The starting design is a 63-residue minibinder that lays two helices against a bacterial cyclase. Everything said here about binding, structures and rankings alike, comes from computational prediction rather than measurement.

Target sequence: MEGTVRTSETSAAPDVVFAVAADLNAYPEWATGVAAVEVLDTDDAGRAQRARFEVDGFIKRISYELVYEYDHPHRIAWRAVPGDDIKDMEGYYEFRAREDGGTDIVYALRVETAFAVPGFLRRQAEKQIVQAALRGLRRRAEEQGAR

Starting binder: SEEERRIRDALSLMMFFLNLNKDEYREDPEGAAEELDEIFRRIRRYYGPEIFERALEELKRRR

This is the structural model for those sequences.
């Protein structure tokens, strides 16, 4: 997968981080730029299999649908259904248990918009989106773990 | 017009990156400022100084 890959770490346990990342309906509370999420379909475990997102894009507000696959508690992966705003998207989280009880988080993302974006800005935006998501996920997971 | 569209595009990019960087200031204010400065320099290089300054004026007016 071409795109952006970044890593981070948290004191929160892998199950906690996975639960935050899998709770799509809560994303507007912590995921920067996400205005709304609607879960359209769930799998046999009750996890979102398909969801619609509305996000604040840099050219315009954009809407897209993602299809999800889960390997609890190790991995969450998604890919866009091609649409009017997003031509292609794929990404994943990986959660690796640390010996101290925390989690090493890997986040990878690649996005191709249906509207024109200068290539250097697209690469910069992917980097910023991934960094912001990792900061938000870590913060939210640590808040949930401290309860 | 084409000029107005370029100004709106530049402004949208400025606002987008400012929003994505807002939380970084809590953890690493100096690093966040340096990264945002580099991004704004790239926007200026792409659109040129006239479009950039007009978008920046509009950004300041909205904030």

On binder helix 1, L13, F16, F17 and L20 cover a largely nonpolar surface formed by target T32, G57, F58 and the helical stretch from Q124 to I129. Further along, binder D23, E24 and E27 pair with the target's arginine cluster, R135, R138 and R139. Helix 2 sets E35 and I39 against target Q128, and R42 and Y46 against target F120.

## Variant 1: L13I, R42Q, I43L

With L13I, R42Q and I43L, the design ranks far higher than the start and becomes the incumbent, the design that subsequent changes build on. I13 keeps target F58 and adds L121, Q42 stays on target F120 while hydrogen bonding to Q124, and L43 now rests on F120 too. Binder F17 also gains target F58 and L121. Better nonpolar packing probably explains the gain, though no single change can take the credit.

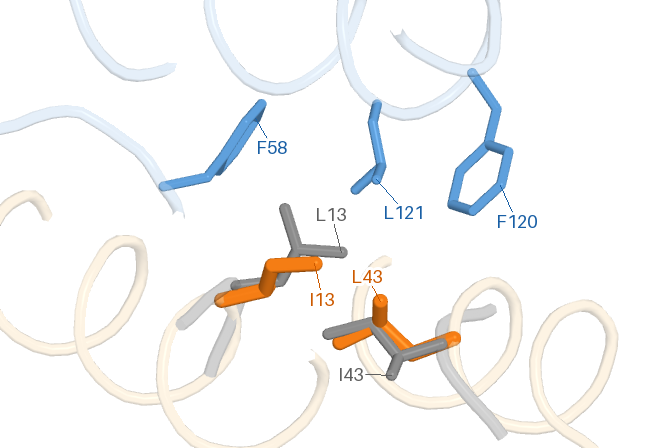
L13I and I43L beside target F58, F120 and L121, with old side chains gray, new ones orange and target residues blue. In every panel, a dashed line is a polar contact in that particular model; the text counts only contacts that most of the models share.

## Variant 2: N19S, Y46E

Combining N19S with Y46E gives a variant that ranks far lower than the incumbent. Binder position 19 only grazes the target either way. Y46 lay across target P118 and F120, whereas glutamate keeps only F120, and hydrogen bonds to target Q124 and Q128 disappear elsewhere. Trading a ring for a charge on this nonpolar patch is the likelier cause.

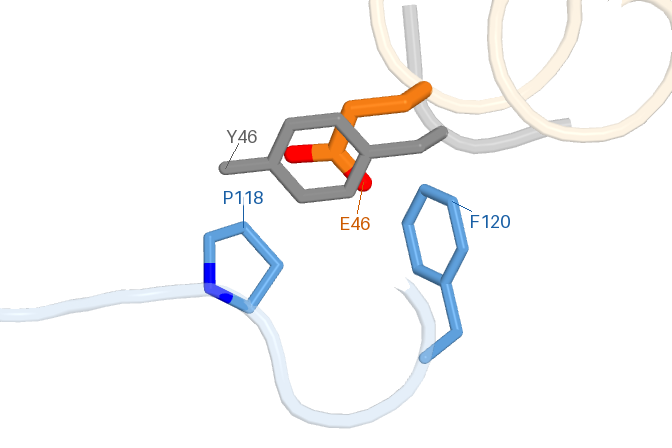
Y46E with target P118 and F120.

## Variant 3: E27D, Q42L

E27D and Q42L leave the ranking about where it was, so the incumbent stays. The shorter D27 loses the salt bridge to target R138, and L42 touches target F120 and Q124 without the hydrogen bond. Binder E38 picks up target Q124 and K127, perhaps offsetting the losses.

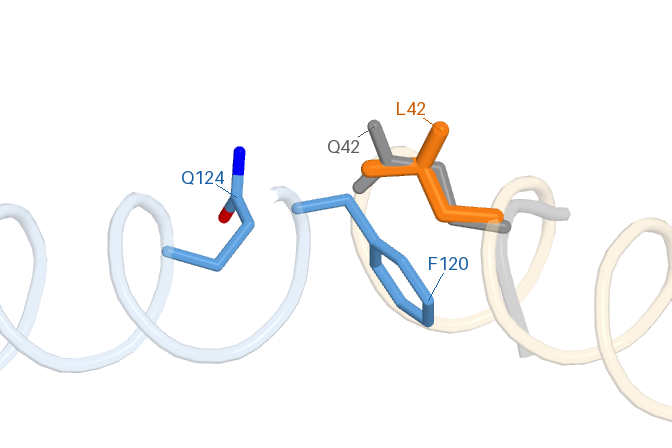
Q42L with target F120 and Q124.

## Variant 4: I13L, F17R, E24R

This variant carries I13L, F17R and E24R, and ranks far lower. L13 only skims the target. R17 hydrogen bonds to target Q128 but gives up F58 and L121, while R24 puts a positive charge beside target R135 where a salt bridge was. Binder F16 also slips off target G57 and F58, suggesting that the nonpolar center is disrupted.

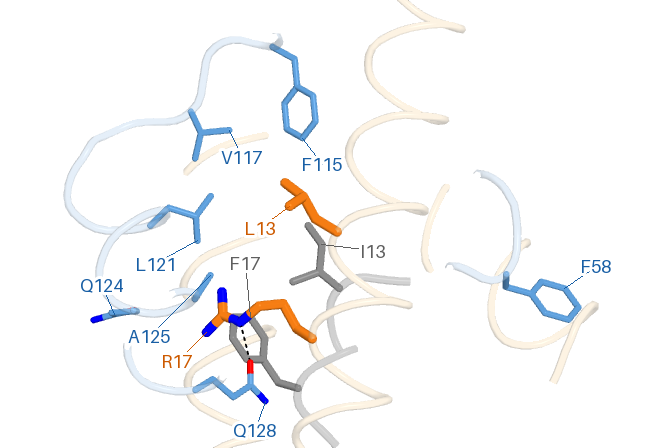
F17R and I13L among target F58, F115, V117, L121, Q124, A125 and Q128.

## Variant 5: D9M

On its own, D9M ranks about level with the incumbent and is not kept. Aspartate and methionine both lean on target I59, so this peripheral contact seems to gain little from a greasier side chain.

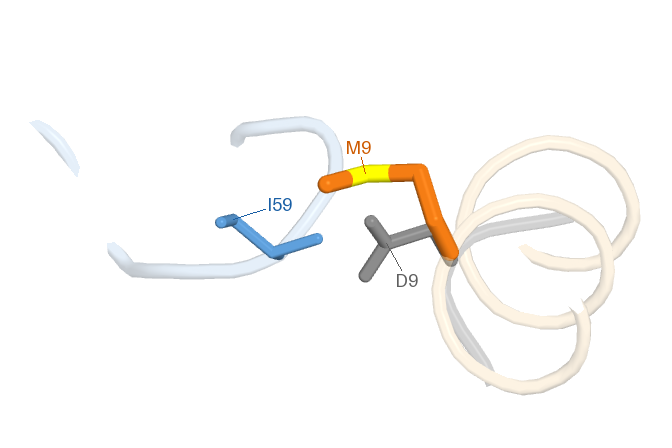
D9M next to target I59.

## Variant 6: F16L, F17W, Q42R

Together, F16L, F17W and Q42R rank far lower. L16 retains target F58 but no longer reaches G57, A125 or I129. W17, despite its size, loses target F58 and L121, and R42 forfeits the hydrogen bond to target Q124. Shrinking one central side chain while enlarging its neighbor probably spoils the fit, though the effects cannot be separated.

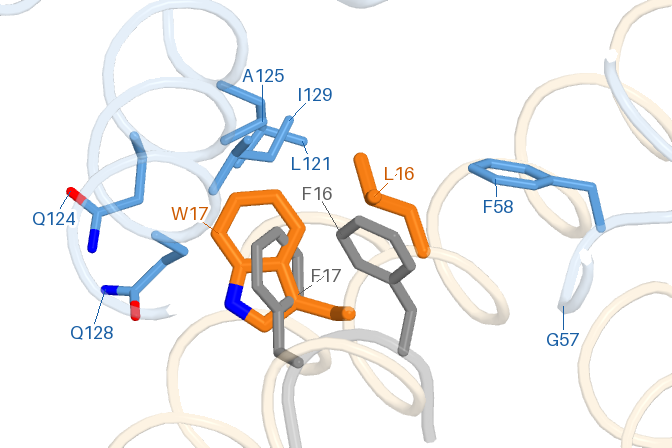
F17W and F16L with target G57, F58, L121, Q124, A125, Q128 and I129.

## Variant 7: N19S, Y46L

Paired with Y46L, N19S again ranks far lower. S19 makes no lasting contact, and L46 holds target P118 but not F120. Binder N21, E35 and I39 also lose interactions with target Q128. Spanning the patch may take a broad ring as well as hydrophobicity, although N19S, shared with variant 2, could contribute to both results.

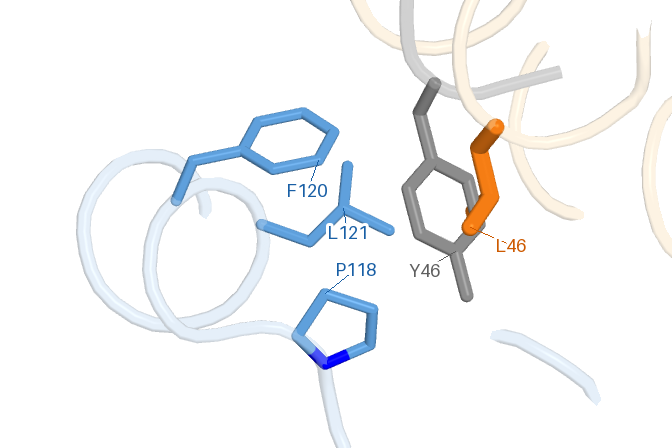
Y46L with target P118, F120 and L121.

## Variant 8: I13L, D23S

The ranking is far lower with I13L and D23S. Leucine merely brushes target F115, V117 and L121, and binder F17 loses target F58. S23 cannot keep the salt bridge to target R139. As in variant 4, isoleucine's branching near the backbone appears to suit this site better, but the missing charge may also matter.

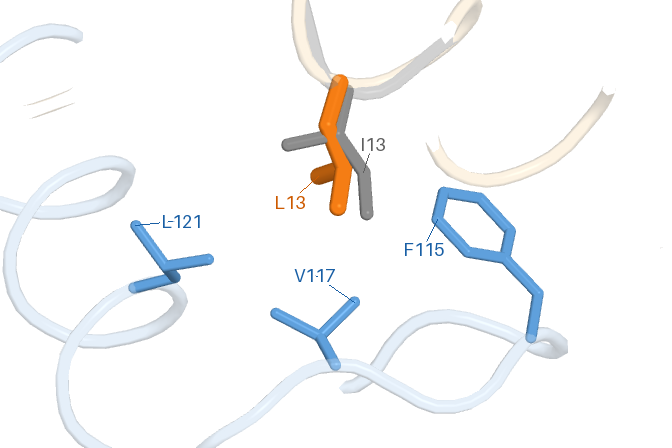
I13L near target F115, V117 and L121, with the old binder laid onto the new pose.

## Variant 9: D9Y, F16L, I39H

D9Y, F16L and I39H produce a design that ranks far lower. The prediction cannot place this binder reliably, so there are no new contacts to explain the result. The changes remove the ring lying between target F58 and I129, and alter the side chains facing target I59, Q124 and Q128.

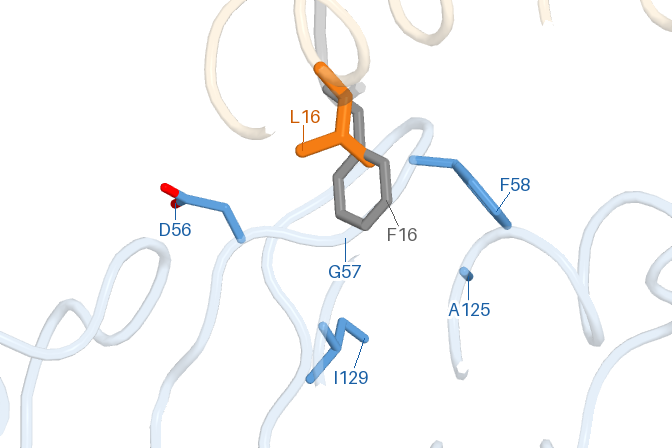
F16L with target D56, G57, F58, A125 and I129, the variant laid onto the earlier design's pose.

## Variant 10: F16W, E24L

The variant with F16W and E24L ranks higher, and both changes pass into the new incumbent. W16 keeps the phenylalanine's contacts and extends to target D56, hydrogen bonding to its backbone through the indole NH that phenylalanine lacks. L24 still lies against target R135, whose salt bridge passes to binder D23, and binder L20 gains target A132. The tryptophan is the more obvious explanation, but it is not tested alone.

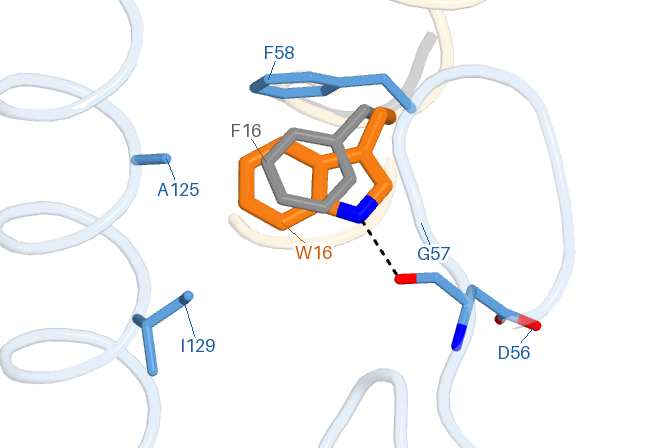
F16W with target D56, G57, F58, A125 and I129.

## Variant 11: W16L, D23Y

Against this incumbent, W16L with D23Y ranks far lower. The binder shifts: L16 leaves the tryptophan's site for target F115, and binder I13 and F17 both come off target F58. Y23 meets target T32 and G33 instead of pairing with R135 and R139. Losing the aromatic anchor and the charge pairing together plausibly lets the helix slide.

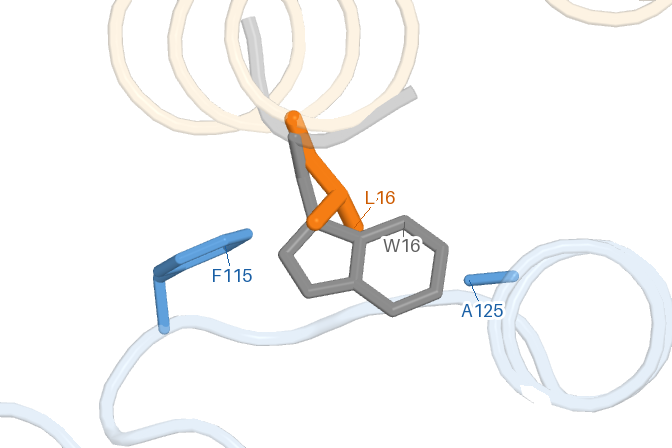
W16L with target F115 and A125, the old binder laid onto the new pose.

## Variant 12: L43I, Y46R

Introducing L43I and Y46R sends the design far lower in the ranking. Neither new side chain holds target F120: I43 just grazes target L121, and R46 keeps only target P118. Binder Q42 also loses its hydrogen bond to target Q124. Uncovering F120 is a reasonable explanation.

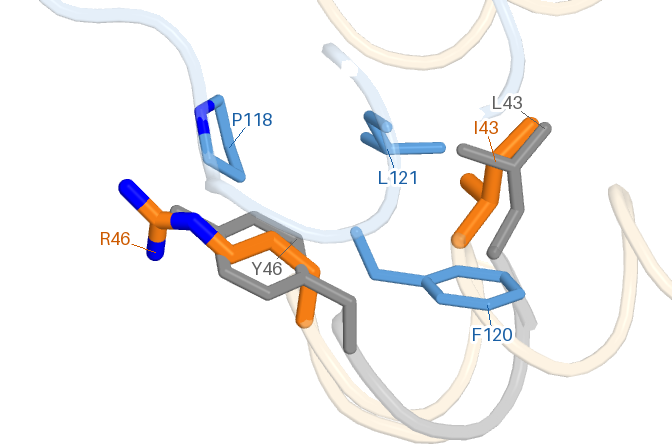
Y46R and L43I with target P118, F120 and L121.

## Variant 13: L24R

L24R alone makes no appreciable difference to the ranking, and leucine stays. Arginine still rests against target R135 despite their like charges. This tolerance suggests that the drop in variant 4 owed more to binder positions 13 and 17, though the background differs.

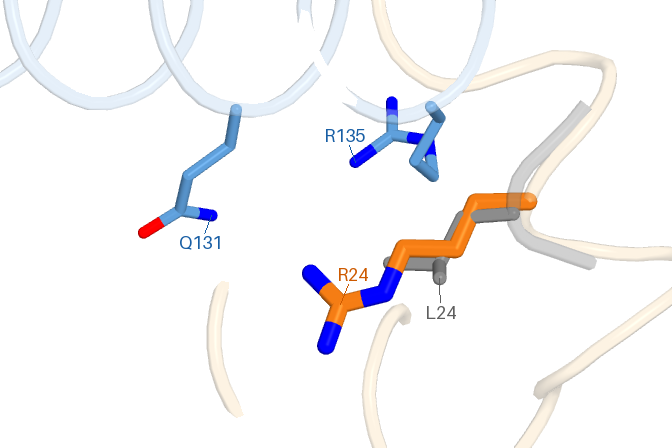
L24R beside target Q131 and R135.

## Variant 14: W16I, N19Q, I39N

A variant bearing W16I, N19Q and I39N ranks far lower. No dependable binding arrangement emerges, so any explanation is tentative. Isoleucine lacks the indole that reached target D56, and asparagine puts a polar group where binder I39 leaned on target Q124 and Q128. Variant 9, similarly unresolved, also changed positions 16 and 39.

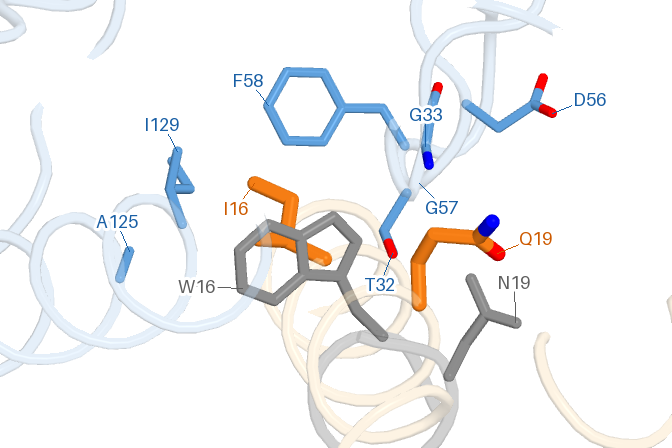
W16I and N19Q with target T32, G33, D56, G57, F58, A125 and I129.

## Variant 15: D9K, F17M, E35Y

With D9K, F17M and E35Y, the binder ranks far lower. K9 still touches target I59, and Y35 exchanges the salt bridge to target K127 for contacts with Q128 and Q131. M17 retains only target Q124 from the phenylalanine's broad footprint, and binder W16 and L20 lose some packing too. The missing ring is the main suspect.

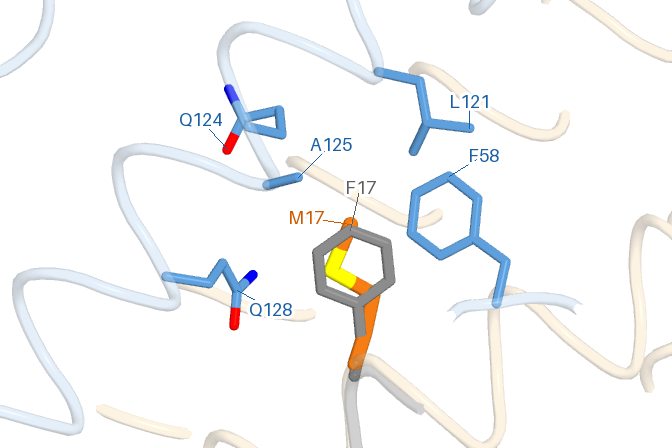
F17M with target F58, L121, Q124, A125 and Q128.

## Variant 16: W16D

The single change W16D ranks far lower. Aspartate touches only target F58, giving up the backbone hydrogen bond to D56 and the packing against G57, A125 and I129. Salt bridges to target R135 and R139 are lost further along. This isolates position 16, where a small charged group presumably leaves the site unfilled and is costly to bury.

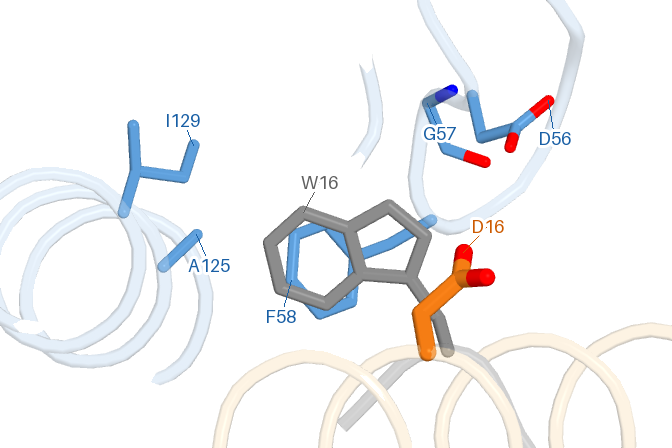
W16D with target D56, G57, F58, A125 and I129.

## Variant 17: E35V

E35V by itself ranks higher and joins the incumbent. Glutamate made a salt bridge to target K127 and a hydrogen bond to Q128, whereas valine scarcely reaches Q128. The contacts do not explain the gain, though they suggest that those polar interactions were dispensable.

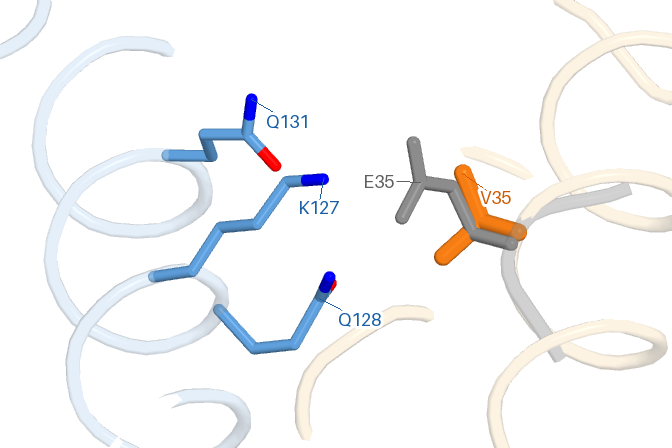
E35V with target K127, Q128 and Q131.

## The resulting design

Variant 17 is the best overall, ranking far higher than the start with a confidently predicted interface. It carries L13I, F16W, E24L, E35V, R42Q and I43L.

Final binder: SEEERRIRDALSIMMWFLNLNKDLYREDPEGAAEVLDEIFRQLRRYYGPEIFERALEELKRRR

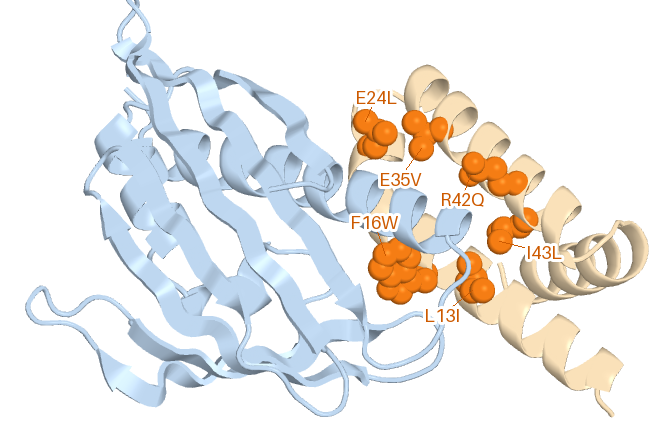
The whole final complex, with the target pale blue, the binder pale orange and side chains that differ from the start as orange spheres.

## What this target wants

The predictions favor a closely fitted nonpolar face on binder helix 1. That means isoleucine at 13 against target F58 and L121, tryptophan at 16 reaching from target I129 to the D56 backbone, and phenylalanine at 17 bridging target F58 and the target helix. Binder L20 extends this face, though it was never varied. Beyond it, the favored designs keep an acidic residue at 23 opposite target R135 and R139.

On helix 2, the predictions favor covering target P118 and F120 with Y46 and L43, supported by Q42 and I39 against target Q124. Much of this evidence comes from combined changes. Binder positions 9 and 24 look tolerant, and at 35 valine is preferred to glutamate.

The things to avoid are smaller or charged residues at 16, replacement of the rings at 17 and 46, and swaps between leucine and isoleucine that undo I13 or L43. Predicted binding here seems to depend on side-chain shape as well as hydrophobicity.